The starting design is a helical minibinder of 69 residues, and it has no reliably predicted way of sitting on its target, the damage-inducible protein DinB from Paenibacillus. All structures and binding outcomes here are computed, not measured.

Target sequence: MAKMKTITSMIEHQLWANAEIMRKLQLGETNDAAQLRLLRHMAIAEQVWLLRLQGKSTLDLKLWEEGDAGETLELMQANVQGYRAYMEQLTEEELERIVEYTNQQGQPFRTPVRDILLQVALHGQYHRGQFNRRIVELGGEPVVFDYIAYARL

Starting binder sequence: MKLTFAERMNLAEKMANDPKVSPEEVAEFLKEVFEDEGFDRSLFEEGVDMLIEELPPKRAIEIRRAVFR

Here is the predicted structure of the unmutated complex.
């Protein structure tokens, strides 16, 4: 119960925080090439982890891929739907399941679902900080991504 | 004939994962890619950190040290 509630809150925070980014993309407020590269990397990493949770191959994916704002938005939207669907069926038993996967170089790993979900949430928040740094460099107002701001809603 | 940023970063990832390629060779390649792109220091640091996060810790540390020496 406590682990499930914490993990769920972390992923729900991610979905909420990424929704703010997706609104910026949709409104044309995020056209800087460096920002788009960062957002696309985040989205591809999220996709890779979701595929691993689903037992699907990641061999065709590259973490570094060019794409415009529209393509980036589409991938982020697909990720939101995929994580929402996965979380809706998440159980305490599933949290402890060991996921076996390989990276693009064929190296094997064994990771519990709970740690994959933690990785997804923490990795996303790290890069959202970088996204905000770039906003400030471009003269804009940083977005509030703080977990505690989400938790107060 | 020029490779894109994404193509060069994918190559850098392959180099970083190849034990026959030294950390110094990876670092030199990354410096060239980011210099050619004109990225500021913070974008360079972000790119390096993204690239090494999938590596074994010892290899990641060696590459990072070589890049920021």

Each mutant carries one or more swaps in the binder, made on the best design so far and judged against it.

## Mutant 1: M9W/E13T

As a result of M9W/E13T, predicted affinity decreases. Both swaps lie in the binder's first helix, where a flexible methionine becomes a bulky tryptophan and a glutamate becomes a small, neutral threonine. Neither version settles convincingly on the target, so contacts cannot explain the drop. The starting design stays.

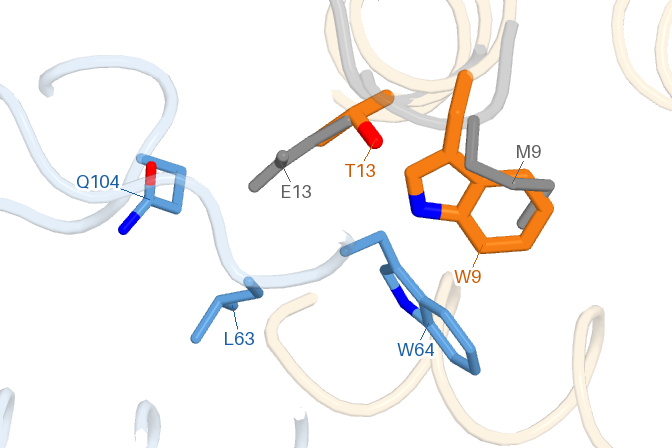
M9W/E13T, with old side chains in gray, new ones in orange and target residues L63, W64 and Q104 in blue. Only one of the repeated predictions is pictured each time, with dashes for its possible hydrogen bonds; some don't hold up in repeat predictions, and the text doesn't count them.

## Mutant 2: E46D

If E46D is applied to the binder, binding is predicted to go up. The swap shortens an acidic side chain in the third helix by one carbon, and the binder now takes a definite position. Its D46 packs against and hydrogen-bonds to target Q130, and forms a salt bridge with target R133. Since the charge is unchanged, the gain plausibly comes from a better fit. E46D is carried forward.

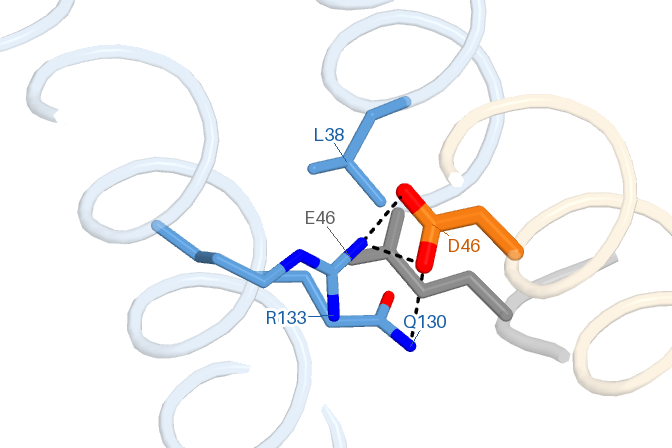
E46D with target residues L38, Q130 and R133.

## Mutant 3: L51M/E53V

Think of L51M/E53V as neutral for predicted binding. In the third helix, binder L51 rests against target W64, whereas methionine only grazes it. Binder E53 hydrogen-bonds to target H41, H123 and H127, while valine keeps just a faint contact with H123. Elsewhere, binder A6 gains contact with target E66 and binder N10 with target K62, though binder F39 leaves target R37. The gains may offset the losses. Neither swap is kept.

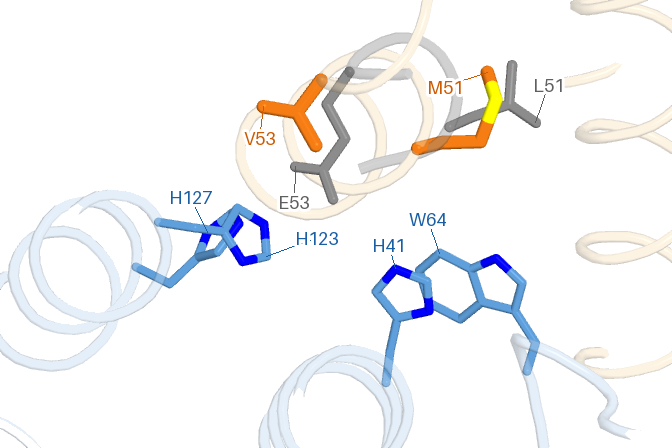
L51M/E53V with target residues H41, W64, H123 and H127.

## Mutant 4: M50K

Owing to M50K, the modelled complex weakens. Binder M50, in the third helix, nestles against target L38, H41 and W64. With lysine there, the binder can no longer be placed reliably. Lysine is similarly long and flexible, so the likely problem is its charged tip, which is costly to bury among largely nonpolar neighbours. Methionine stays.

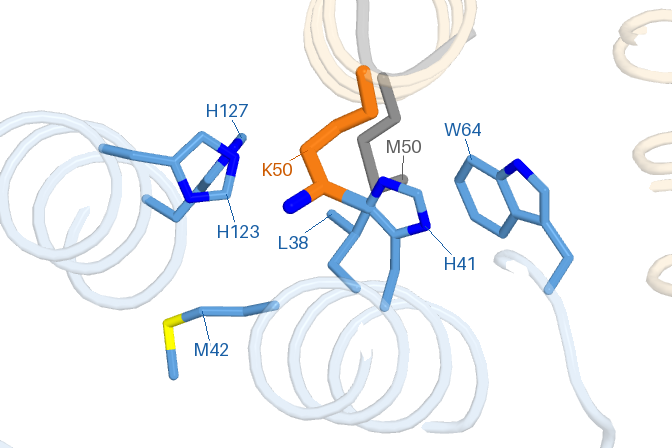
M50K with target residues L38, H41, M42, W64, H123 and H127.

## Mutant 5: E13L

In terms of predicted binding, E13L is neither a gain nor a loss. From the first helix, binder E13 only brushes target L63, W64, Q104 and Q105, and leucine likewise skims L63 and Q105. Binder A6 and N10 gain hydrogen bonds to the same target loop, but binder D40 loses its salt bridge to target R134 and binder L51 comes off target W64. A nonpolar side chain alone seems to add little here, and the swap is dropped.

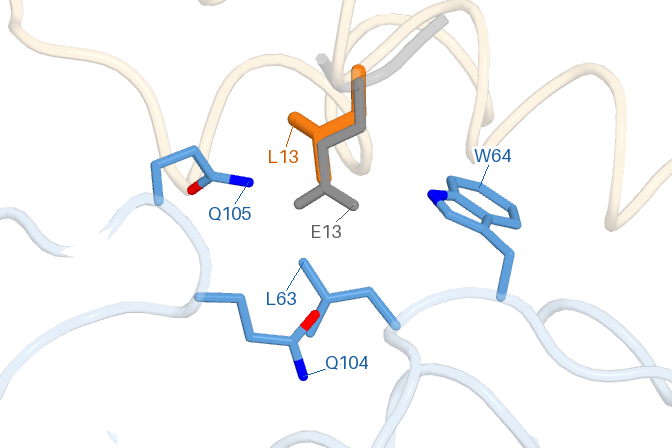
E13L with target residues L63, W64, Q104 and Q105.

## Mutant 6: E53V

As a result of E53V alone, predicted affinity falls. Valine cannot make the glutamate's hydrogen bonds to target H41, H123 and H127, and the binder loses its well-defined placement. This suggests that those bonds help to anchor it. The same swap is tolerated alongside L51M in mutant 3, however, so its cost depends on context in a way the contacts do not fully explain. Binder E53 stays.

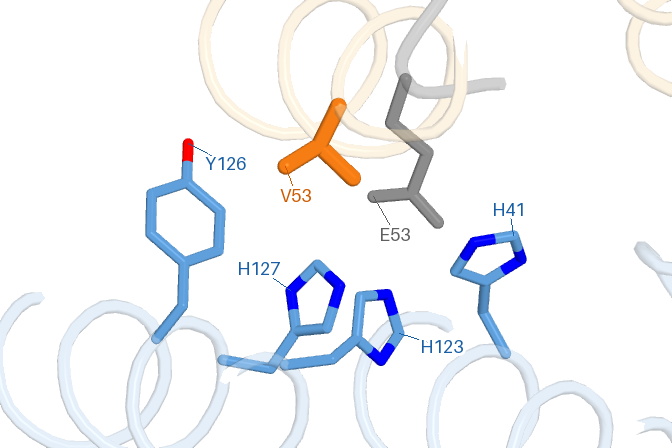
E53V with target residues H41, H123, Y126 and H127.

## Mutant 7: D46H

If D46H is applied, binding is expected to stay flat. Histidine gives up the salt bridge to target R133, but packs against target L38, H127 and Q130 and hydrogen-bonds to H127 and Q130. The binder's first helix gains bonds to target E66, while losses include the bond from binder E53 to target H41. Position 46 apparently does not need a negative charge, and engaging target Q130 is what aspartate and histidine share. Aspartate is retained.

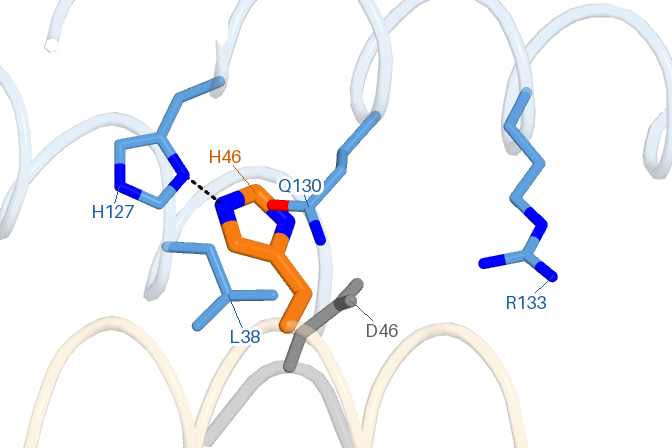
D46H with target residues L38, H127, Q130 and R133.

## Mutant 8: E13Q/L51F

Think of E13Q/L51F as an upgrade to predicted binding. Where glutamate makes only glancing contact, binder Q13 packs against target L63 and hydrogen-bonds to target W64. Binder F51 lies against that tryptophan as leucine does, but offers a broader, aromatic surface. Binder T4, F5 and A6 also gain hydrogen bonds to target E66, although binder E53 loses its bond to target H41.

A neutral amide and an aromatic ring may both suit this part of the target, but neither swap is tested alone, so the credit cannot be divided. Both are carried forward.

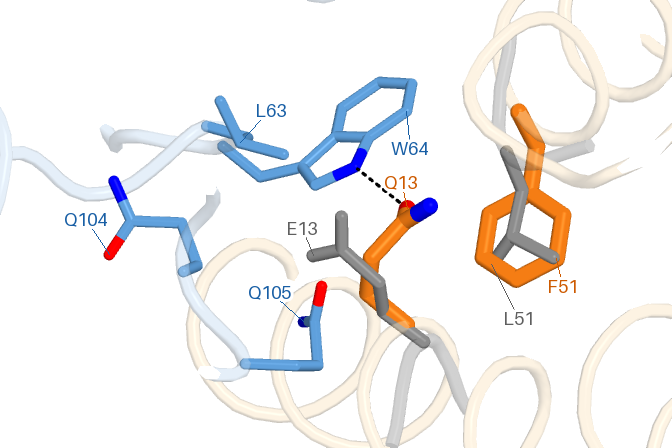
E13Q/L51F with target residues L63, W64, Q104 and Q105.

## Mutant 9: F5D

Owing to F5D, the modelled complex weakens sharply. Early in the first helix, binder F5 lays its ring against target R37 and W64 while its backbone hydrogen-bonds to target E66. With aspartate, no dependable binding arrangement emerges. The swap removes a large packing surface and would bring a negative charge near target E66, and either could contribute. Phenylalanine stays.

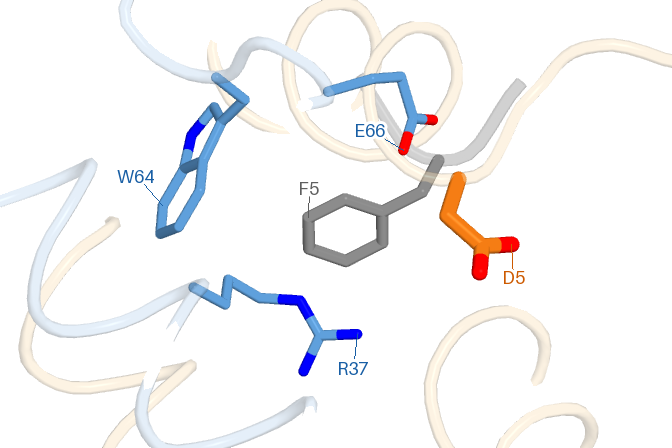
F5D with target residues R37, W64 and E66.

## Mutant 10: D40L

In terms of predicted binding, D40L is a large step backward from the best design so far. Binder D40, in the loop before the third helix, forms a salt bridge with target R134 despite lying near the like charge of target E137. Leucine leaves the binder's position uncertain. Losing the bridge may matter, but aspartate also often stabilizes the start of a helix, so the cause could lie in the binder's own shape. The swap is discarded.

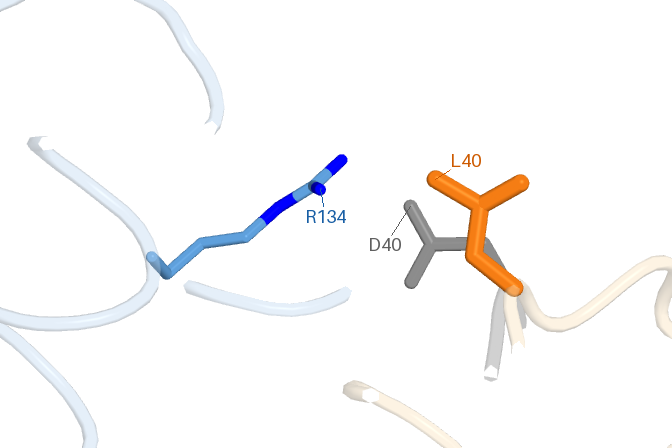
D40L with target residue R134.

## Mutant 11: F39Y

As a result of F39Y, predicted affinity increases greatly. In that same loop, binder F39 packs against target A34 and L38. Tyrosine keeps the A34 contact and hydrogen-bonds to target R37, so a ring with a polar tip seems well matched to this mixed surface.

The third helix also gains contacts: binder S42 with target R133, binder M50 with target W64, and binder E53 with target H41. Some are lost, including the bridge from binder D40 to target R134, which suggests that this bridge alone does not explain mutant 10. F39Y is carried forward.

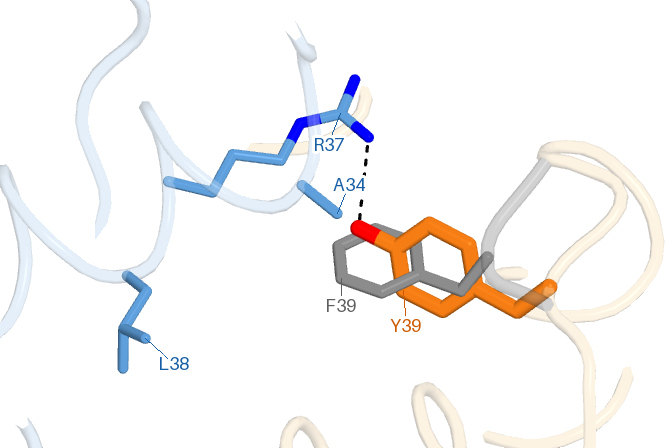
F39Y with target residues A34, R37 and L38.

## Mutant 12: E54D

If E54D is applied, predicted binding stays level. Just past the third helix, binder E54 hydrogen-bonds through its backbone to target Q105. The shorter aspartate makes only light contact with target L63 and Q105, so that bond appears dispensable. The swap is not kept.

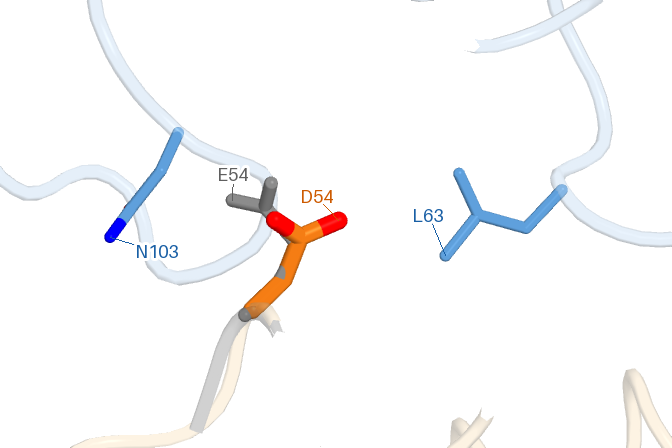
E54D with target residues L63 and N103.

## Mutant 13: A6S/S42A

Think of A6S/S42A as a neutral pair for computed binding. In the first helix, binder A6 tucks against target W64, E65 and E66, while serine instead hydrogen-bonds to the backbone of W64. In the third helix, alanine at binder position 42 keeps the packing against target R133 but cannot hydrogen-bond to target E137. Binder F5 and N10 also lose hydrogen bonds, though F5 gains packing against target E66. Both new side chains are small, which may be why the pair is tolerated. Neither is kept.

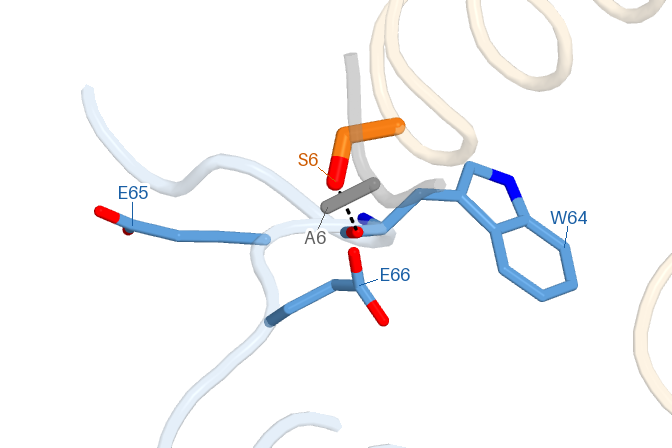
A6S with target residues W64, E65 and E66.

## Mutant 14: E53R

Owing to E53R, the predicted complex becomes much weaker. The glutamate's hydrogen bonds to target H41, H123 and H127 disappear, and arginine leans on target Y126 instead. Binder Q13, S42 and E54 lose contacts too. A long, positive side chain probably fits the histidine cluster poorly and disturbs the wider interface. Glutamate stays.

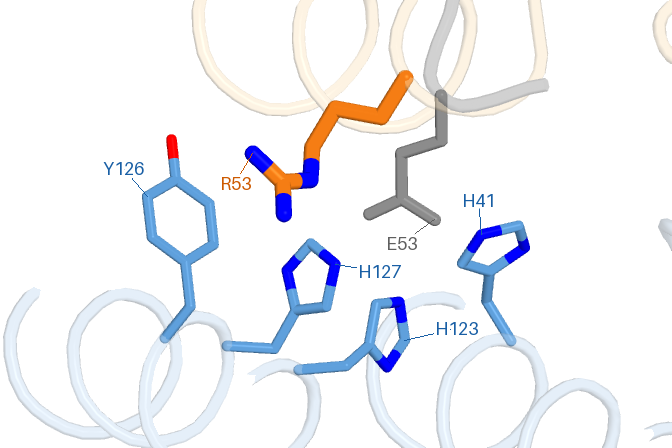
E53R with target residues H41, H123, Y126 and H127.

## Mutant 15: A6H

In terms of predicted binding, A6H is a step backward. Like alanine, histidine contacts target W64, E65 and E66 and makes a hydrogen bond to E66. However, binder T4 loses its packing and binder F5 its backbone bond with target E66, and binder E54 loses its bond to target Q105. With serine tolerated in mutant 13, a reasonable inference is that histidine is too bulky for the helix to sit as snugly. Alanine stays.

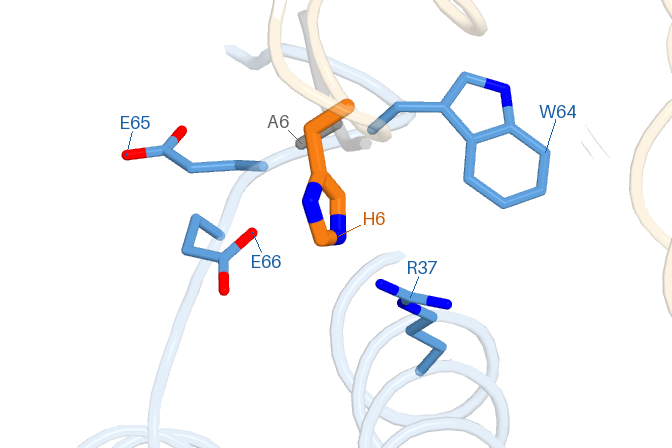
A6H with target residues R37, W64, E65 and E66.

## Mutant 16: F5Y/F51L

As a result of F5Y/F51L, predicted affinity drops steeply. Both binder phenylalanines press against target W64. After the swaps, binder Y5 packs only against target R37, and binder L51 scarcely reaches the tryptophan. Binder Y39 also loses its hold on target A34 and R37, although binder D40 regains its bridge to target R134. Poorer packing around target W64 is a likely cause, but neither swap can be singled out. Both are dropped.

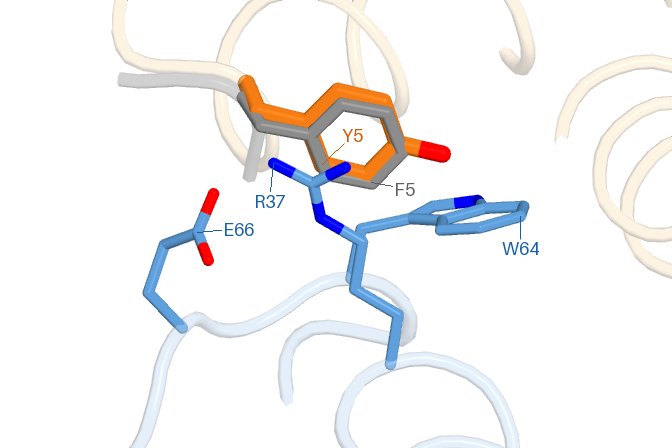
F5Y with target residues R37, W64 and E66.

## Mutant 17: Y39Q

If Y39Q is applied, binding is predicted to go down a long way. Tyrosine packs against target A34 and hydrogen-bonds to target R37, whereas glutamine finds no lasting partner. Binder F5 and A6 also lose their backbone bonds to target E66. Polarity alone seems insufficient, and the ring probably both supplies packing and positions the hydroxyl. Tyrosine stays.

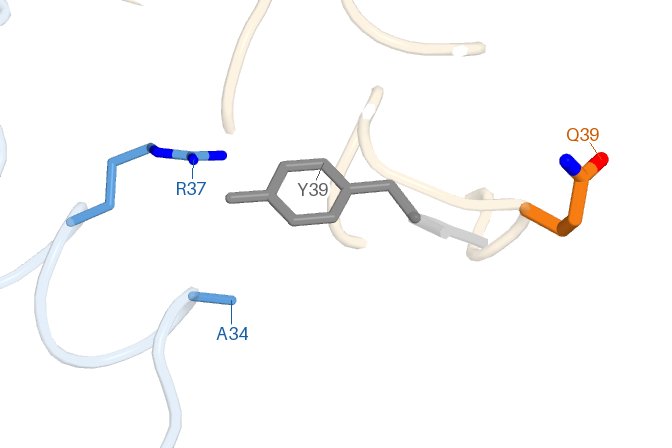
Y39Q with target residues A34 and R37.

## The final design and what the target wants

The best design overall carries E13Q/F39Y/E46D/L51F. It has a confidently modelled interface and is predicted to bind far better than the start.

Final binder sequence: MKLTFAERMNLAQKMANDPKVSPEEVAEFLKEVFEDEGYDRSLFEDGVDMFIEELPPKRAIEIRRAVFR

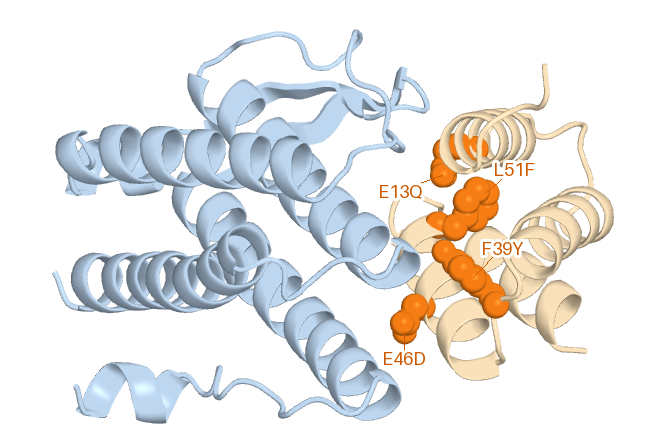
The whole final complex, with the target in pale blue, the binder in pale orange and the side chains that differ from the start as orange spheres.

The predictions favor a binder that surrounds target W64 with aromatic and other nonpolar side chains, here F5, M9, M50 and F51. Binder Q13, which comes in together with F51, adds a hydrogen bond to that tryptophan. A small residue at binder position 6 appears to let the first helix lie close to target E66.

Along the target's helices, the predictions favor tyrosine at binder position 39, facing target A34 and R37, and glutamate at binder position 53, facing target H41, H123 and H127. Binder position 46 does best with a side chain that engages target Q130, with aspartate and histidine about equal. Aspartate is also worth keeping at binder position 40, though the reason is uncertain. Binder positions 42 and 54 appear to tolerate conservative swaps.

The changes to avoid in the binder, according to the predictions, are charged residues in place of F5 or M50, bulk at position 6, loss of the ring at 39, leucine at 40, arginine or an unaccompanied valine swap at 53, and stripping away the aromatic packing around target W64.